# Reshaping a nanobody interface against mimivirus R325

Target, the uncharacterized protein R325 of Acanthamoeba polyphaga mimivirus: SYVKSDITNKSYLVQNLPNKEEAAHILGIIDKRISILDDYLRENINKFTEYKPYIEQFNNRIKKLTLYENAPDGKYTSFTVDKGKEIALCLRSRKTGQIHDINLVMYVTLHELAHVACPETDHTELFKKIFIFLIKISIDLNIYKHIDYEADPAEYCGLVIDEDLLK

Starting nanobody: QWQLVESGGGLVQAGGSLRLSCTASGFTVSDYSMAWYRQTAGNEREWVAFIRKDGKANYAKSVKGRFTISRDNAKNTVYLQMNSLKPEDTAVYYCATGRDWASFFEPLHWGQGTPVTVSS

Co-folded model of the target and the binder:
Amino acid sequence: SYVKSDITNKSYLVQNLPNKEEAAHILGIIDKRISILDDYLRENINKFTEYKPYIEQFNNRIKKLTLYENAPDGKYTSFTVDKGKEIALCLRSRKTGQIHDINLVMYVTLHELAHVACPETDHTELFKKIFIFLIKISIDLNIYKHIDYEADPAEYCGLVIDEDLLK
Amino acid sequence: QWQLVESGGGLVQAGGSLRLSCTASGFTVSDYSMAWYRQTAGNEREWVAFIRKDGKANYAKSVKGRFTISRDNAKNTVYLQMNSLKPEDTAVYYCATGRDWASFFEPLHWGQGTPVTVSS
Repeated sequence: SYVKSDITNKSYLVQNLPNKEEAAHILGIIDKRISILDDYLRENINKFTEYKPYIEQFNNRIKKLTLYENAPDGKYTSFTVDKGKEIALCLRSRKTGQIHDINLVMYVTLHELAHVACPETDHTELFKKIFIFLIKISIDLNIYKHIDYEADPAEYCGLVIDEDLLK
Repeated sequence: QWQLVESGGGLVQAGGSLRLSCTASGFTVSDYSMAWYRQTAGNEREWVAFIRKDGKANYAKSVKGRFTISRDNAKNTVYLQMNSLKPEDTAVYYCATGRDWASFFEPLHWGQGTPVTVSS
């Protein structure tokens, strides 16, 4: 169902479950954080000469981004979206059934945004470099808080996150 | 062709220990990340422990300090040593392997499971 977020006044496609308003609220926060990141990268692109082509691709591709909760019976898939048209996020823990905390969802969002920015389609060394770059910028913008997942591993929708890429 | 066979489950008193084994065929365990999951009735499978190709291990918060994952490459087998068992550890335990992404592990191949019951 489509549920409106009071953060963005946009409606988001979420699973039709009792906590669907919370799901839409989380997507609203994520959407706003994506906009903050996009604005910052566009305004400061000349500070990041090594990453300039990836920032340009990112800026161009996310203009028409549709953000939504994934289907209930779908498996996790990274959105490899050549144009950055859609990002589907799993919001609900398979361990607890509850909505994941926003910082964890933001980490996964940054992973998907790295695919948007990266010209390569797989999890290459360049992908990893771009992902780390976006993580560091998001920490500086206070839209992501660094977590040492090696010391404090996380479950995200049945997947395991147990590395600290900033080491 | 890839197969994972768990063994070693059973009934044990609270505070006791069990050692689970997962023997692989069709691939070499040292070439892949290996994990243990567990499942209680009516719930999804829950990650328990993980050992990477390089031998580095990590654990869910609920079992850290009580469970140890290890492997024996000569026997192509992964172990889960479970100590200080609690009734809430009662579950069917599954061995899994899969695909590593940048910082994510995705379980793709599963064993049939071995039941563990911890009585109070």

The target site combined a helical face, including Tyr107, His111 and Phe127, a strand from Leu159 to Ile161, and acidic loop residues Glu150, Asp162 and Glu163. The nanobody's CDR3 lay against the helices and strand, while CDR2 faced the acidic loops.

All structures and binding outcomes here were computed, not measured in a laboratory. Numbering runs sequentially along each chain rather than by an antibody scheme, and every swap was in the nanobody.

## CDR2 and CDR3 across the site

The mutant with lysine in place of Asn58 and tryptophan in place of Pro107 was set against the starting design, and its predicted binding was far inferior. Asn58 had hydrogen-bonded to the backbone of target Glu150, while Pro107 had only grazed target Gly158 and Leu159. The mutant could not be placed reliably, leaving the cause unclear.

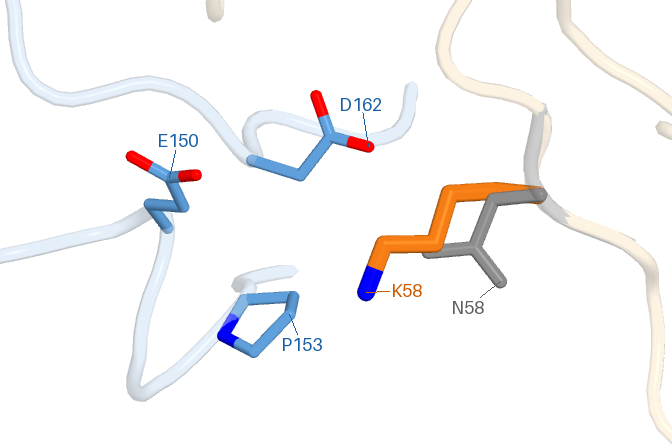
Lysine (orange) in place of Asn58 (gray), with the old binder overlaid on the new pose, near target Glu150, Pro153 and Asp162 (blue). In every panel, a dashed line is a polar contact in that particular model; some don't hold up in repeat predictions, and the text doesn't count them.

With tyrosine in place of Arg52, arginine in place of Lys56 and lysine in place of Ser103, predicted binding was much weaker. Arg52 had formed salt bridges with target Asp162 and Glu163, and Ser103 had hydrogen-bonded to target Tyr107. No dependable structure emerged, but neutral tyrosine cannot make salt bridges, and lysine may have been too long for the serine's space.

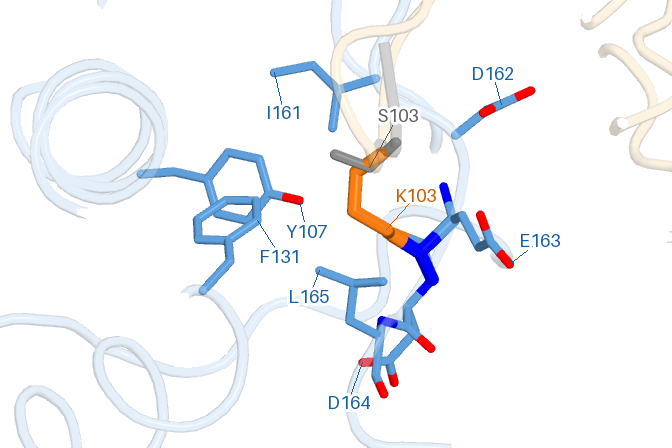
Lysine in place of Ser103, with target Tyr107, Phe131 and Ile161 through Leu165.

Tyrosine in place of Ala102, phenylalanine in place of Ser103 and leucine in place of Phe104 put computed binding far below that of the starting design. Phe104 had nestled among target Tyr107, Val108, His111, Leu159 and Ile161. Removing that ring while enlarging its neighbours plausibly spoiled the fit, although the new geometry was uncertain.

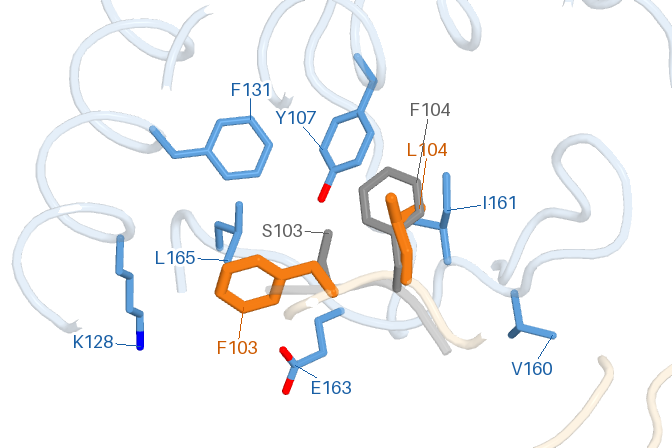
Phenylalanine in place of Ser103 and leucine in place of Phe104, with target Tyr107, Phe131 and Ile161.

Another mutant carried histidine in place of Arg52 and arginine in place of Asn58; predicted binding was diminished. Its contacts could not be trusted, but histidine, shorter and mostly neutral, probably served target Asp162 and Glu163 less well.

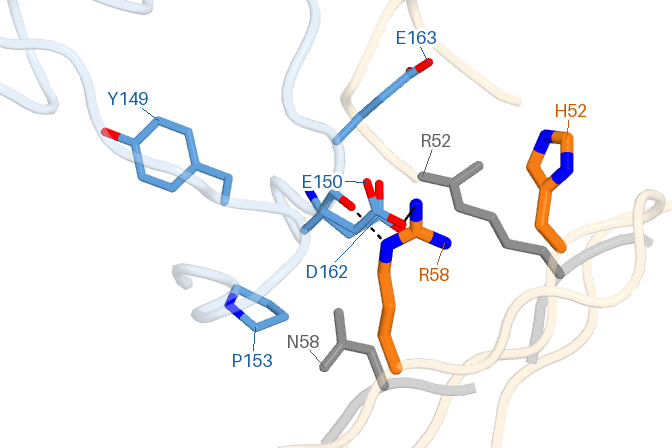
Histidine in place of Arg52 and arginine in place of Asn58, with target Glu150, Asp162 and Glu163.

## Around the acidic loops

Modelled with the target, the mutant with arginine in place of Asn58, arginine in place of Asp100 and valine in place of Ala102 seemed a slightly stronger binder. Arg58 formed a salt bridge with target Glu150. Where Asp100 had lacked a stable partner, Arg100 paired with target Asp162 and Glu163. Val102 kept alanine's contact with target Phe127 and also reached His123 and Leu165.

Better charge matching may have outweighed a lost hydrogen bond between binder Tyr37 and target Gly158, though no swap was tested alone. All three were carried forward as the best design so far.

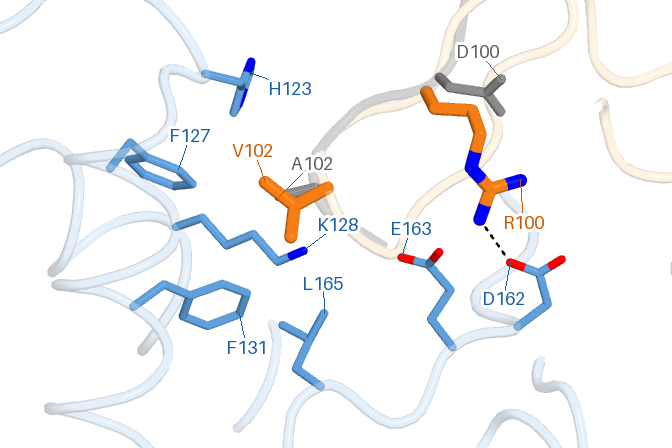
Valine in place of Ala102 and arginine in place of Asp100, with target His123, Phe127, Asp162 and Glu163.

The binder bearing lysine in place of Arg58 and tyrosine in place of Arg100 was predicted to engage less tightly than the best design so far. Lys58 made its salt bridge with target Asp162 instead of Glu150. Tyr100 hydrogen-bonded to target Asp162 and Glu163, and binder Arg52 lost its bridge to Glu163. Neutral hydrogen bonds may have been a poor trade for charge pairs.

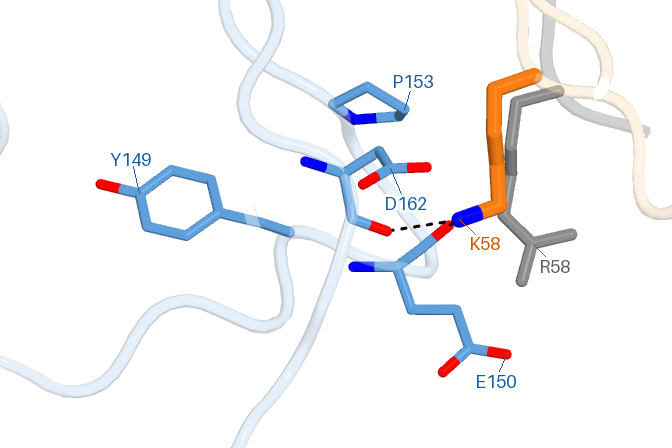
Lysine in place of Arg58, with target Tyr149, Glu150, Pro153 and Asp162.

Compared with the best design so far, the mutant with threonine in place of Arg100, aspartate in place of Val102 and arginine in place of Phe104 had far inferior predicted binding. It found no convincing placement. Giving up Arg100's salt bridges and putting a charge into Phe104's largely hydrophobic seat were both plausible costs.

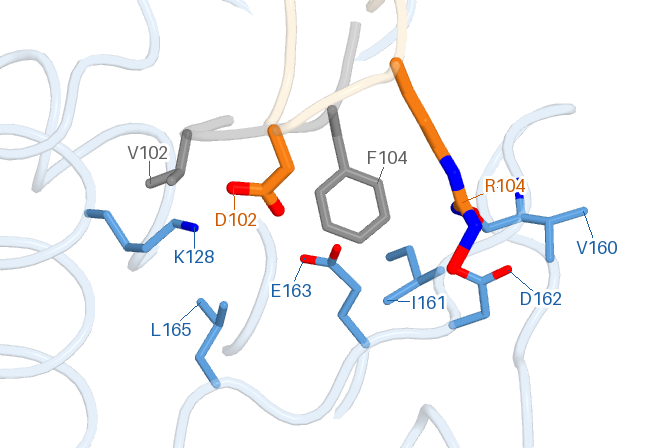
Arginine in place of Phe104 and aspartate in place of Val102, with the old binder overlaid on the new pose, near target Lys128, Ile161 and Asp162.

With histidine in place of Arg52, asparagine in place of Lys56 and valine in place of Ser103, computed binding was weaker. His52 touched target Glu163 but made neither of arginine's salt bridges. Val103 rested against target Tyr107 without a hydroxyl to bond to it, and binder Phe104 lost contact with that tyrosine. Position 56 had no lasting contact before or after, making the other swaps likelier causes.

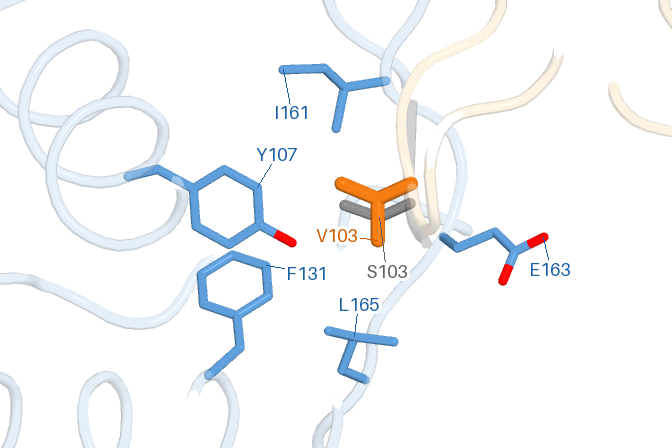
Valine in place of Ser103, with target Tyr107, Glu163 and Leu165.

## The helical face and the strand

Threonine in place of Ala57 and aspartate in place of Val102 put predicted binding above that of the best design so far. Asp102 gave up valine's contacts with target His123 and Leu165, kept Phe127 and gained a hydrogen bond to His111. A carboxylate suits a histidine partner, but position 57 could also have contributed, despite making no consistent contact. Both swaps were kept.

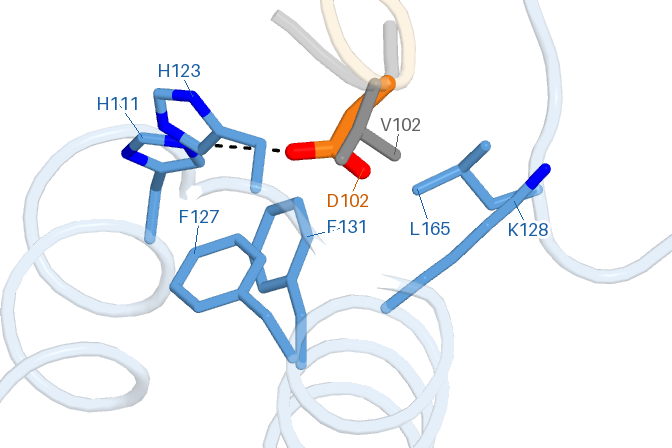
Aspartate in place of Val102, with target His111, His123, Phe127 and Leu165.

The next mutant had histidine in place of Phe50 and leucine in place of Phe105; predicted binding was greatly diminished. Phe50 had lain against target Val160 and Asp162, and Phe105 had shared a backbone hydrogen bond with Val160. Leucine can make that bond too, so the rings may have supported the local shape, but the model was too uncertain to tell.

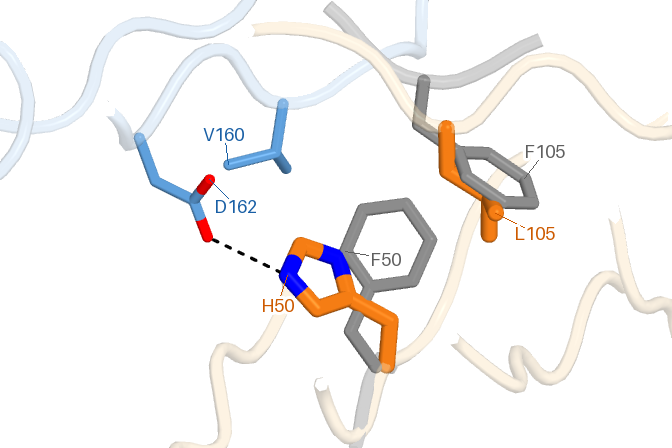
Histidine in place of Phe50 and leucine in place of Phe105, with the old binder overlaid on the new pose, near target Val160 and Asp162.

## The helical face and the periphery

In the modelled complex, valine in place of Asp102 with alanine in place of Pro107 seemed to give a weaker binder. Val102 touched target His123, Phe127, Phe131 and Leu165 but lost the His111 hydrogen bond, while Ala107 dropped a faint contact with target Gly158. Broader packing did not guarantee a better prediction.

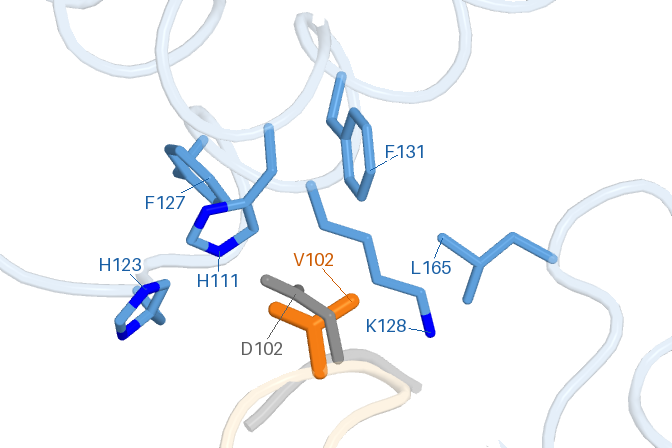
Valine in place of Asp102, with target His111, His123 and Phe127.

The binder bearing leucine in place of Thr57 and valine in place of Asp102 was expected to engage about as tightly as the best design so far, and was not kept. Valine again traded the bond to target His111 for packing. This mutant differed from the earlier Ala57, Val102 design only at position 57, indirectly suggesting a benefit from leucine that no direct contact explained.

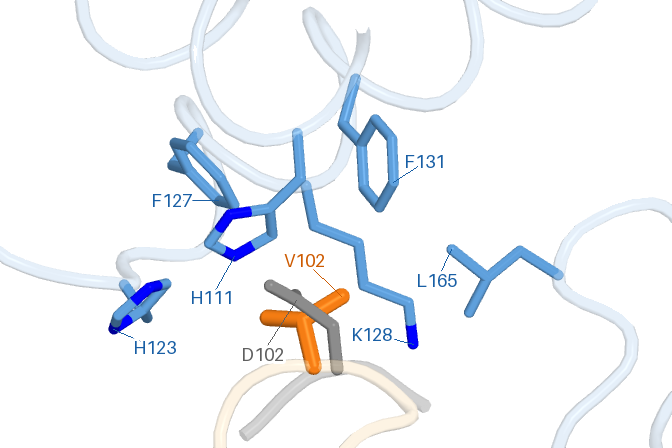
Valine in place of Asp102, with target His111, Phe131 and Leu165.

Set against the best design so far, the mutant with threonine in place of Ser33 and valine in place of Asp102 was practically indistinguishable in predicted binding, and was also dropped. Neither residue at 33 held a target contact, and valine made the same trade. New hydrogen bonds from binder Glu44 to the backbone of target Lys95 and Thr96 brought no net gain.

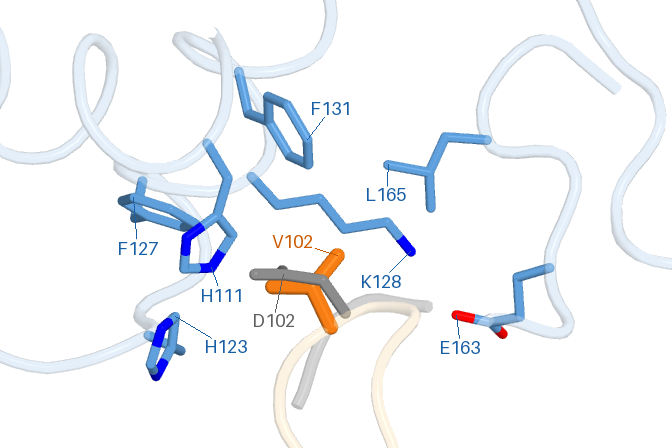
Valine in place of Asp102, with target His111, Phe127 and Glu163.

With leucine in place of Thr57 and alanine in place of Pro107, predicted binding was stronger, and both swaps were kept. Neither new residue touched the target consistently, so contacts did not explain the gain. An effect on loop shape or flexibility was possible.

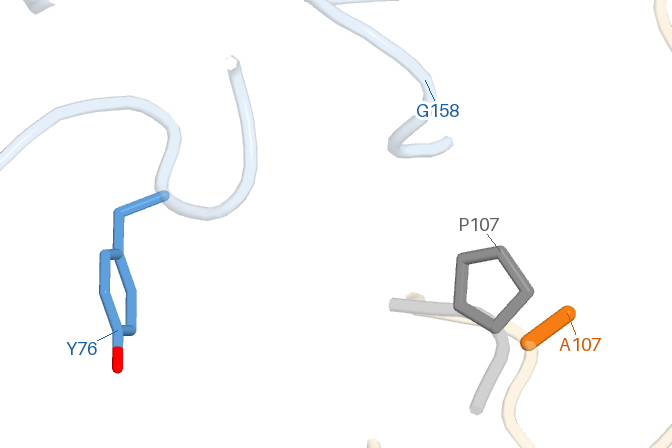
Alanine in place of Pro107, with target Tyr76 and Gly158.

## The whole interface

That mutant was the best overall, carrying Leu57, Arg58, Arg100, Asp102 and Ala107. Its predicted binding was far better than the starting design's, with moderate confidence in the modelled interface.

Final nanobody: QWQLVESGGGLVQAGGSLRLSCTASGFTVSDYSMAWYRQTAGNEREWVAFIRKDGKLRYAKSVKGRFTISRDNAKNTVYLQMNSLKPEDTAVYYCATGRRWDSFFEALHWGQGTPVTVSS

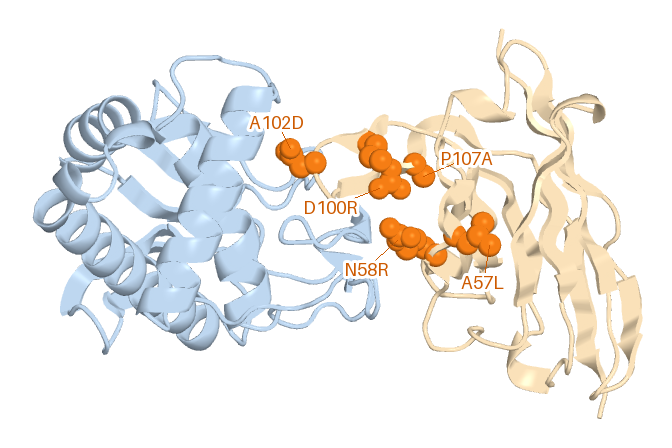
The final complex, with the target pale blue, the binder pale orange and side chains that differ from the start as orange spheres.

The predictions favored arginines at binder positions 52, 58 and 100, facing target Glu150, Asp162 and Glu163. Along the helices and strand, they favored keeping the binder's aromatic Phe50, Phe104 and Phe105; its Trp47 and Trp101 also made contact but were never varied. A small hydroxyl side chain at 103 suited target Tyr107. Aspartate at 102 suited target His111, although valine kept pace in some combinations.

The changes to avoid, all judged from combined swaps, were removing positive charge at 52 or 100, enlarging Ser103, and replacing those phenylalanines.